# Reshaping a minibinder against a pentapeptide repeat protein

A loop phenylalanine, set between a proline and a leucine, was the most distinctive residue at this site on a pentapeptide repeat-containing protein from Flavobacteriales. The sequence below may represent just one domain of it.

Target sequence: MVTEHKTFENITFESLEKGLYEECVFKNCDFTAISLAFFKFENCTFKQCNLSNVSLNQTSLQDCEFEESKLTGINFQDVNPFLFGIDCINCDLSLTYFAENDLSRSNFRNCNFSDAQFLEVNAQGTNFSESNLKNTVFDQTNLSGAYLSGVTDLSIDITKNSVKKMRVDLDNLPGLLANFSLEIIA

Starting 68-residue minibinder: RRNRRKYTAEELFDLFIVKVKTIINFFSDLYEKTGGNLSDEDLQDIADFLELIADDFGQLGELIEDSQ

All structures and binding outcomes here were computational estimates, and none was measured.

That phenylalanine, the target's F82, formed a hydrophobic patch with P81 and L83. The target also offered F38 on another loop and the charged or polar K40, E42 and Q62 on strands. The binder met this surface with two helices and an N-terminal loop. Each design was built on the running best, initially the starting sequence, and compared with it.

## Design 1: V18W and D45W

The binder's V18, in helix 1, touched the target's P81, while D45, in helix 2, rested against the target's F38. Changing both to tryptophan gave a large predicted loss of affinity, and the pair was dropped.

W18 still met P81, and W45 reached the target's A37 and N57 as well as F38, but the binder's L52 lost the target's K40. The bulky rings may have shifted the helices.

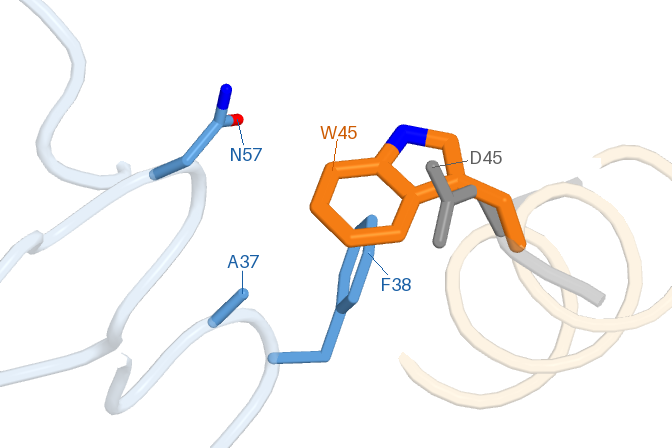
D45W beside the target's A37, F38 and N57, with the old side chain gray, the new one orange and target residues blue. In every panel, a dashed line is a polar contact in that particular model; a bond that most other predictions lack is treated as absent in the text.

## Design 2: R4F and Y7A

In the binder's loop, R4 had no lasting target contact and Y7 hydrogen-bonded to the target's R105. The variant was predicted to bind less strongly than the running best and was set aside.

Neither new residue held a contact. Losing the tyrosine's hydrogen bond was a plausible cost, though R4F could also have contributed.

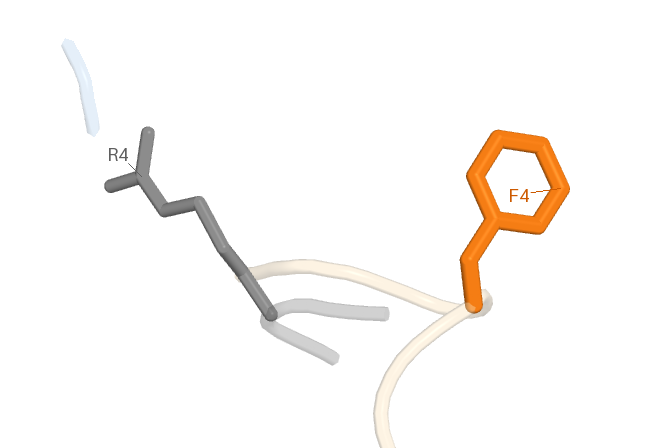
R4F, with the old binder laid onto the new pose and no target residue near enough to draw.

## Design 3: D48F and D56L

Both aspartates lay in binder helix 2. D48 formed a salt bridge with the target's K18 and touched F38; D56 bridged to the target's K40, hydrogen-bonded to N80 and touched F82. When hydrophobic residues replaced them, modelled binding was greatly weakened, and neither change was kept.

No reliable binding pose emerged. Stripping both lysines of their acidic partners probably cost more than nonpolar surface could repay.

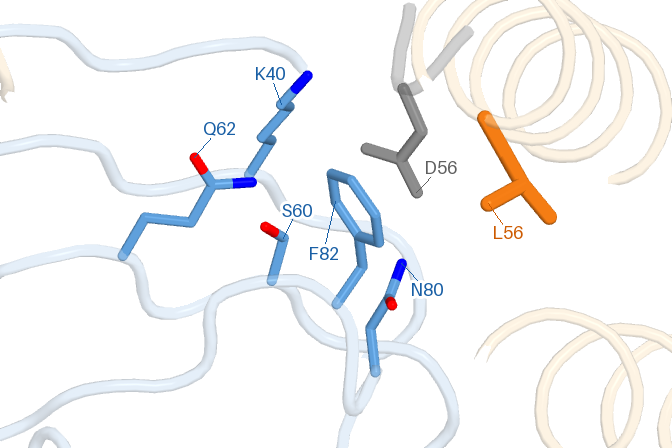
D56L with the target's K40, S60, Q62, N80 and F82.

## Design 4: L15I and Q59M

The binder's L15 (helix 1) and Q59 (helix 2) both lay against the target's F82 and L83, and Q59 also hydrogen-bonded to its K40 and Q62. Predicted binding after these changes was much weaker, so the running best stood.

I15 reached only F82. M59 kept the hydrophobic contacts but, lacking an amide, lost the hydrogen bonds. The binder's L52 also left the target's K40 and Q58, suggesting a wider loosening.

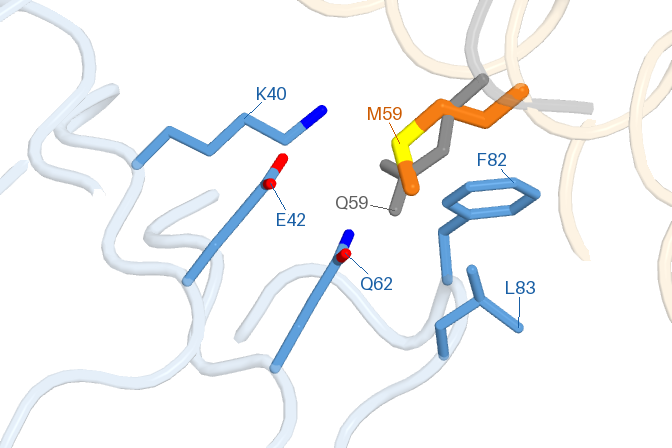
Q59M among the target's K40, E42, Q62, F82 and L83.

## Design 5: F26R and D48Q

The binder's F26, in helix 1, shared the target's F38 with D48, the partner of the target's K18. The predicted outcome was a loss of affinity, and both changes were discarded.

R26 left F38 for the target's N57 and Q58. Q48 kept its neighbours but offered K18 a hydrogen bond in place of a salt bridge. The binder's D45 also lost F38, and L52 lost K40. The new polar contacts apparently could not replace aromatic packing and charge pairing.

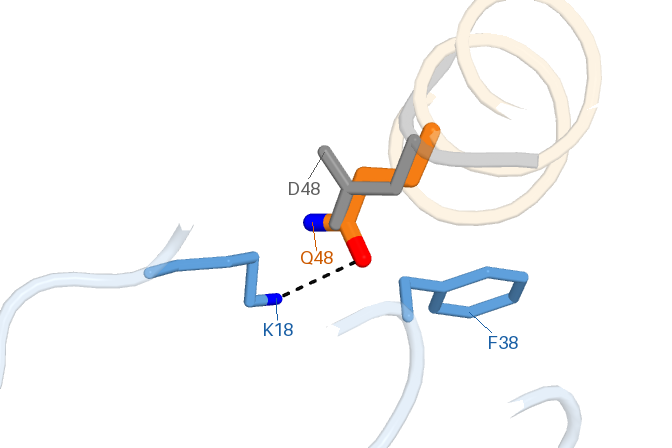
D48Q next to the target's K18 and F38.

## Design 6: D56E and L60I

The binder's D56 linked the target's K40, N80 and F82, and L60, a helical turn later, also touched F82. This variant was expected to bind far less strongly than the running best and was abandoned.

The complex could not be modelled with confidence. Since charge and hydrophobicity were preserved, shape seemed the likely problem: glutamate's extra length, isoleucine's branching near the backbone, or both.

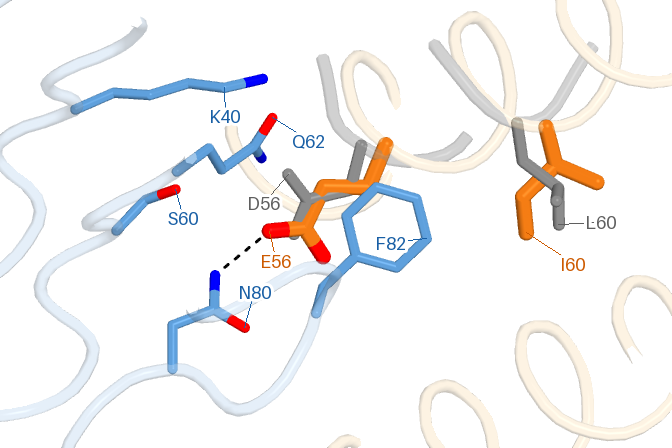
D56E and L60I with the target's K40, S60, Q62, N80 and F82.

## Design 7: F13L and L52I

The binder's F13, in helix 1, made no persistent target contact, whereas L52, in helix 2, touched the target's K40, Q58 and N80. With both changes introduced, predicted binding improved, and this became the running best.

L13 stayed clear of the target. I52 now leaned on the target's F38, and the binder's F26 gained the target's Q58. An aromatic neighbour may have suited this hydrophobic position better than polar ones, although F13L might have helped from within the binder.

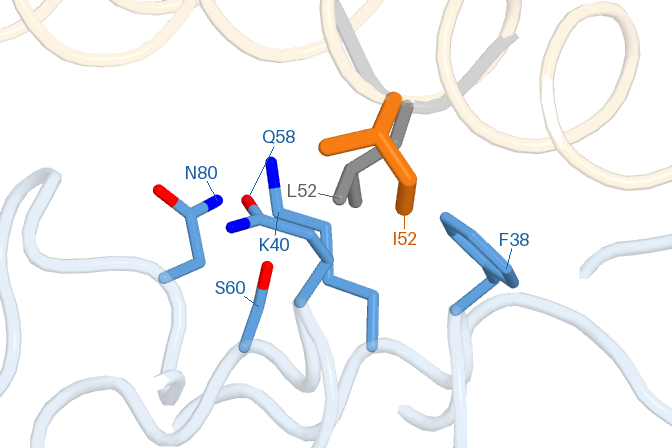
L52I amid the target's F38, K40, Q58, S60 and N80.

## Design 8: R1N and D55S

The binder's R1 grazed the target's N43, D63 and E65. D55, in helix 2, formed a salt bridge with the target's K40 but sat near the like-charged E42. Computed binding after the changes was about the same, and they were not adopted.

N1 hydrogen-bonded to N43 and S55 to K40, while the binder's Q59 gained a hydrogen bond to E42 and D48 settled against the target's K18. Serine perhaps gave up attraction and repulsion in similar measure.

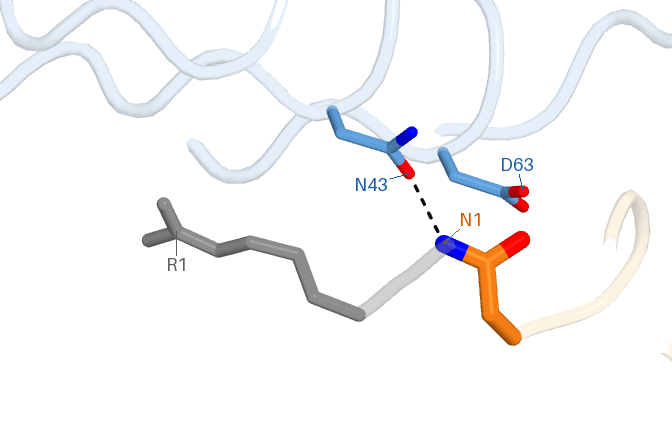
R1N near the target's N43 and D63, with the old binder laid onto the new pose.

## Design 9: R1H and I52W

The binder's R1 only skimmed the target's N43, D63 and E65, while I52 sat against its F38. The prediction was a large loss of affinity, leaving the running best in place.

No dependable pose was found. Tryptophan was probably too bulky for the middle of the interface, though its effect was not separated from R1H.

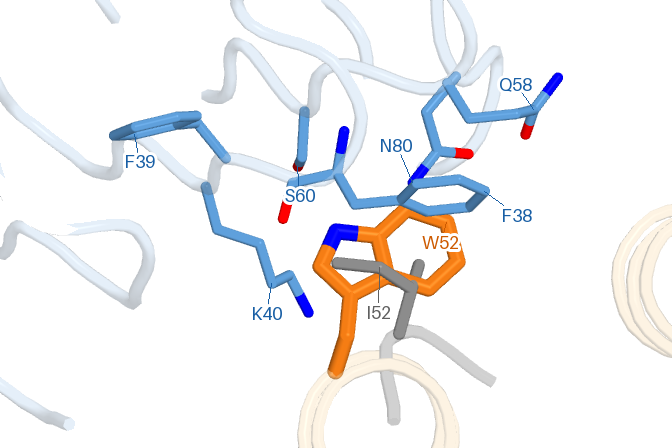
I52W with the target's F38, F39, K40, Q58, S60 and N80.

## Design 10: R1N and K19I

The change to the binder's lightly engaged R1 was now paired with one at K19, which lay in helix 1 against the target's F82. The variant was predicted to bind more strongly and became the running best.

N1 brushed the target's N43 and D63, I19 kept F82, and the binder's D48 gained packing against the target's K18. An uncharged, hydrophobic side chain plausibly suited F82 better. R1N had brought no gain alongside D55S, which pointed toward K19I without isolating it.

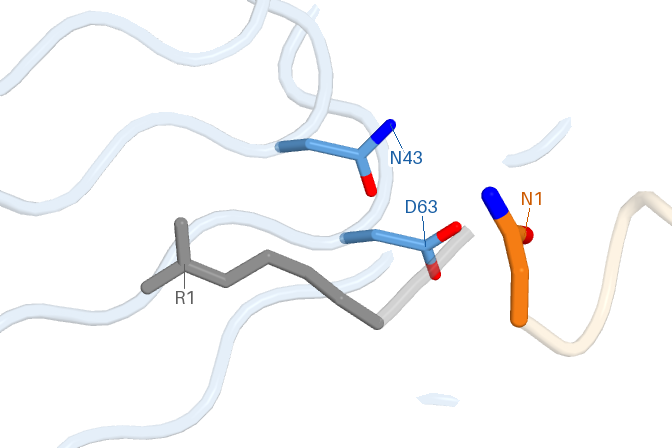
R1N by the target's N43 and D63, with the old binder superimposed on the new pose.

## Design 11: R2E and D55W

The binder's R2 formed a salt bridge with the target's D63 and hydrogen-bonded to the backbone of R105, close to that residue's positive charge. D55 touched the target's K40. These changes left modelled binding essentially unchanged and were not retained.

E2 lost its hold on the target, while W55 lay across the target's L20 and K40. The effects may have cancelled, or both positions may simply have been tolerant.

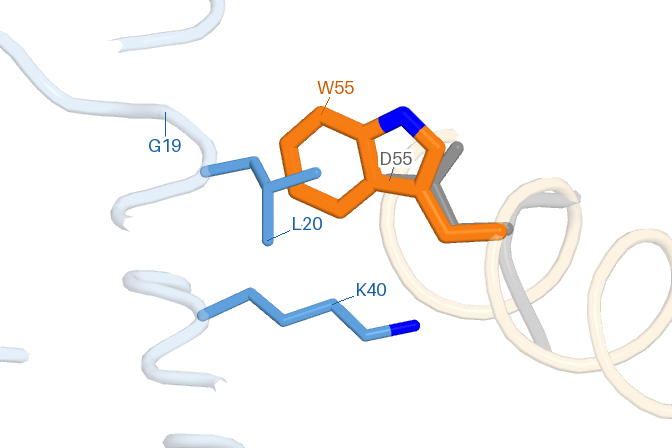
D55W alongside the target's G19, L20 and K40.

## Design 12: N1R and D45N

The binder's N1 lightly touched the target's N43 and D63, and D45 adjoined its F38. Predicted binding afterwards was about the same, so the running best stayed.

R1 found no stable partner, and N45 preserved the F38 contact. Position 45 apparently depended more on size than on charge.

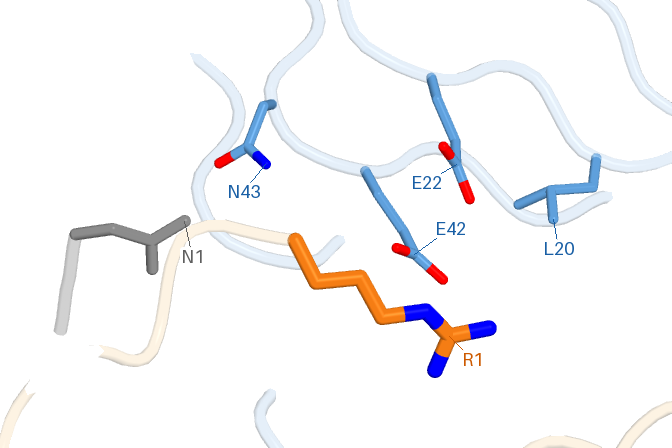
N1R with the target's L20, E22, E42 and N43, the old binder laid onto the new pose.

## Design 13: L15G and L60R

The binder's L15 covered the target's F82 and L83, and L60 met F82 from the other helix. The computed outcome was a large loss of affinity, and neither change survived.

The binder's placement became uncertain. Glycine removed a side chain and tends to destabilize helices, while arginine brought charge to a hydrophobic patch; either could have disrupted the fit.

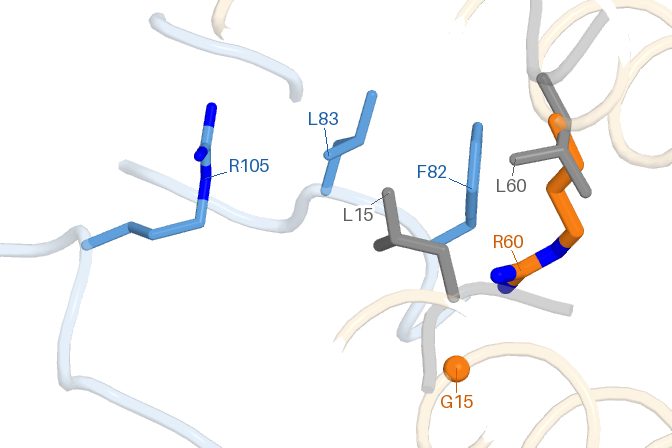
L15G and L60R with the target's F82, L83 and R105.

## Design 14: D45S and I52F

The binder's D45 and I52 both leaned on the target's F38. The variant was expected to bind less strongly than the running best and was passed over.

S45 scarcely reached F38. F52 spread across the target's F38, K40, Q58, T59, S60 and N80, with a backbone hydrogen bond to K40. However, the binder's T22 lost the target's P81, D48 lost packing against K18, and Q59 lost its hydrogen bond to K40. The ring may have wedged the surfaces apart.

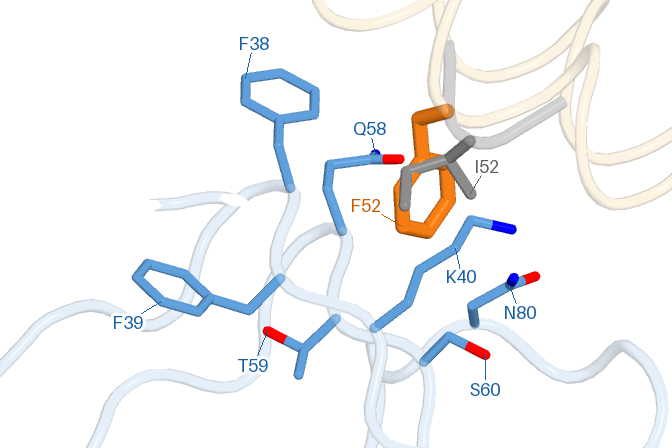
I52F against the target's F38, F39, K40, Q58, T59, S60 and N80.

## Design 15: D55S and D66L

The binder's D55 touched the target's K40, while D66, late in helix 2, had no regular target partner. Introducing the pair improved predicted binding, giving a new running best.

S55 hydrogen-bonded to K40, and L66 remained off the target. The binder's N1, R2 and N3 gained contacts with the target's N43, D63 and L83 respectively, while Y7 lost R105 and L60 lost F82. Since D55S had made no difference alongside R1N, D66L may have helped indirectly, but the contacts did not settle this.

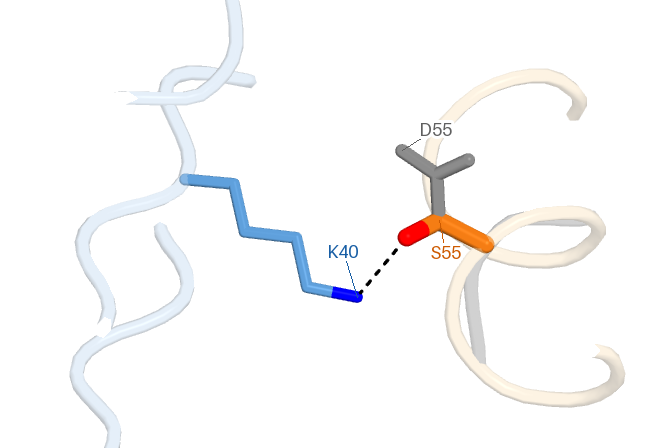
D55S beside the target's K40.

## The overall best

Design 15 was best overall, carrying R1N, F13L, K19I, L52I, D55S and D66L. It had a confidently modelled interface and was predicted to bind far better than the start.

Final sequence: NRNRRKYTAEELLDLFIVIVKTIINFFSDLYEKTGGNLSDEDLQDIADFLEIIASDFGQLGELIELSQ

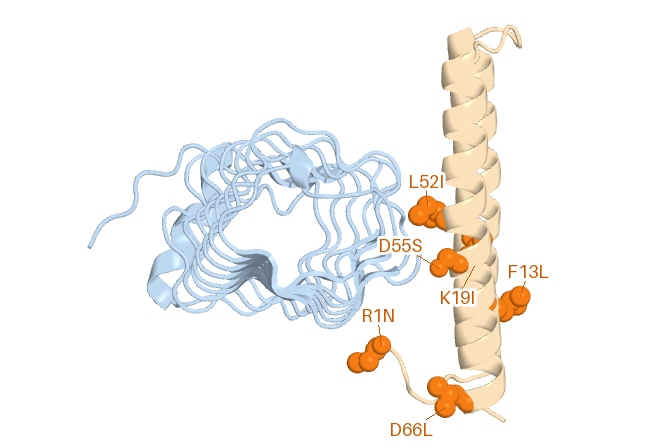
The final complex, with the target pale blue, the binder pale orange and side chains differing from the start as orange spheres.

## What this target wanted from a binder

Because changes came in pairs, these preferences remained inferences. The predictions favored moderately sized hydrophobic side chains over the target's P81, F82 and L83, supplied by the binder's L15, V18 and I19. Around the target's F38, they favored the binder's aromatic F26 and F49, a compact I52, and aspartate or asparagine at 45.

They also favored well-matched polar partners: the binder's D48 for the target's K18, D56 for K40 and N80, and Q59 for K40, E42 and Q62. Binder positions 1 and 55 appeared more forgiving.

The predictions argued against tryptophan at binder positions 18 and 45, aromatic rings at 52, and giving up the salt bridges at 48 and 56. Even conservative changes at 15, 56 and 60, around the target's F82, appeared in designs with much weaker predicted binding. Extra contacts at one position were no guarantee of a better fit overall.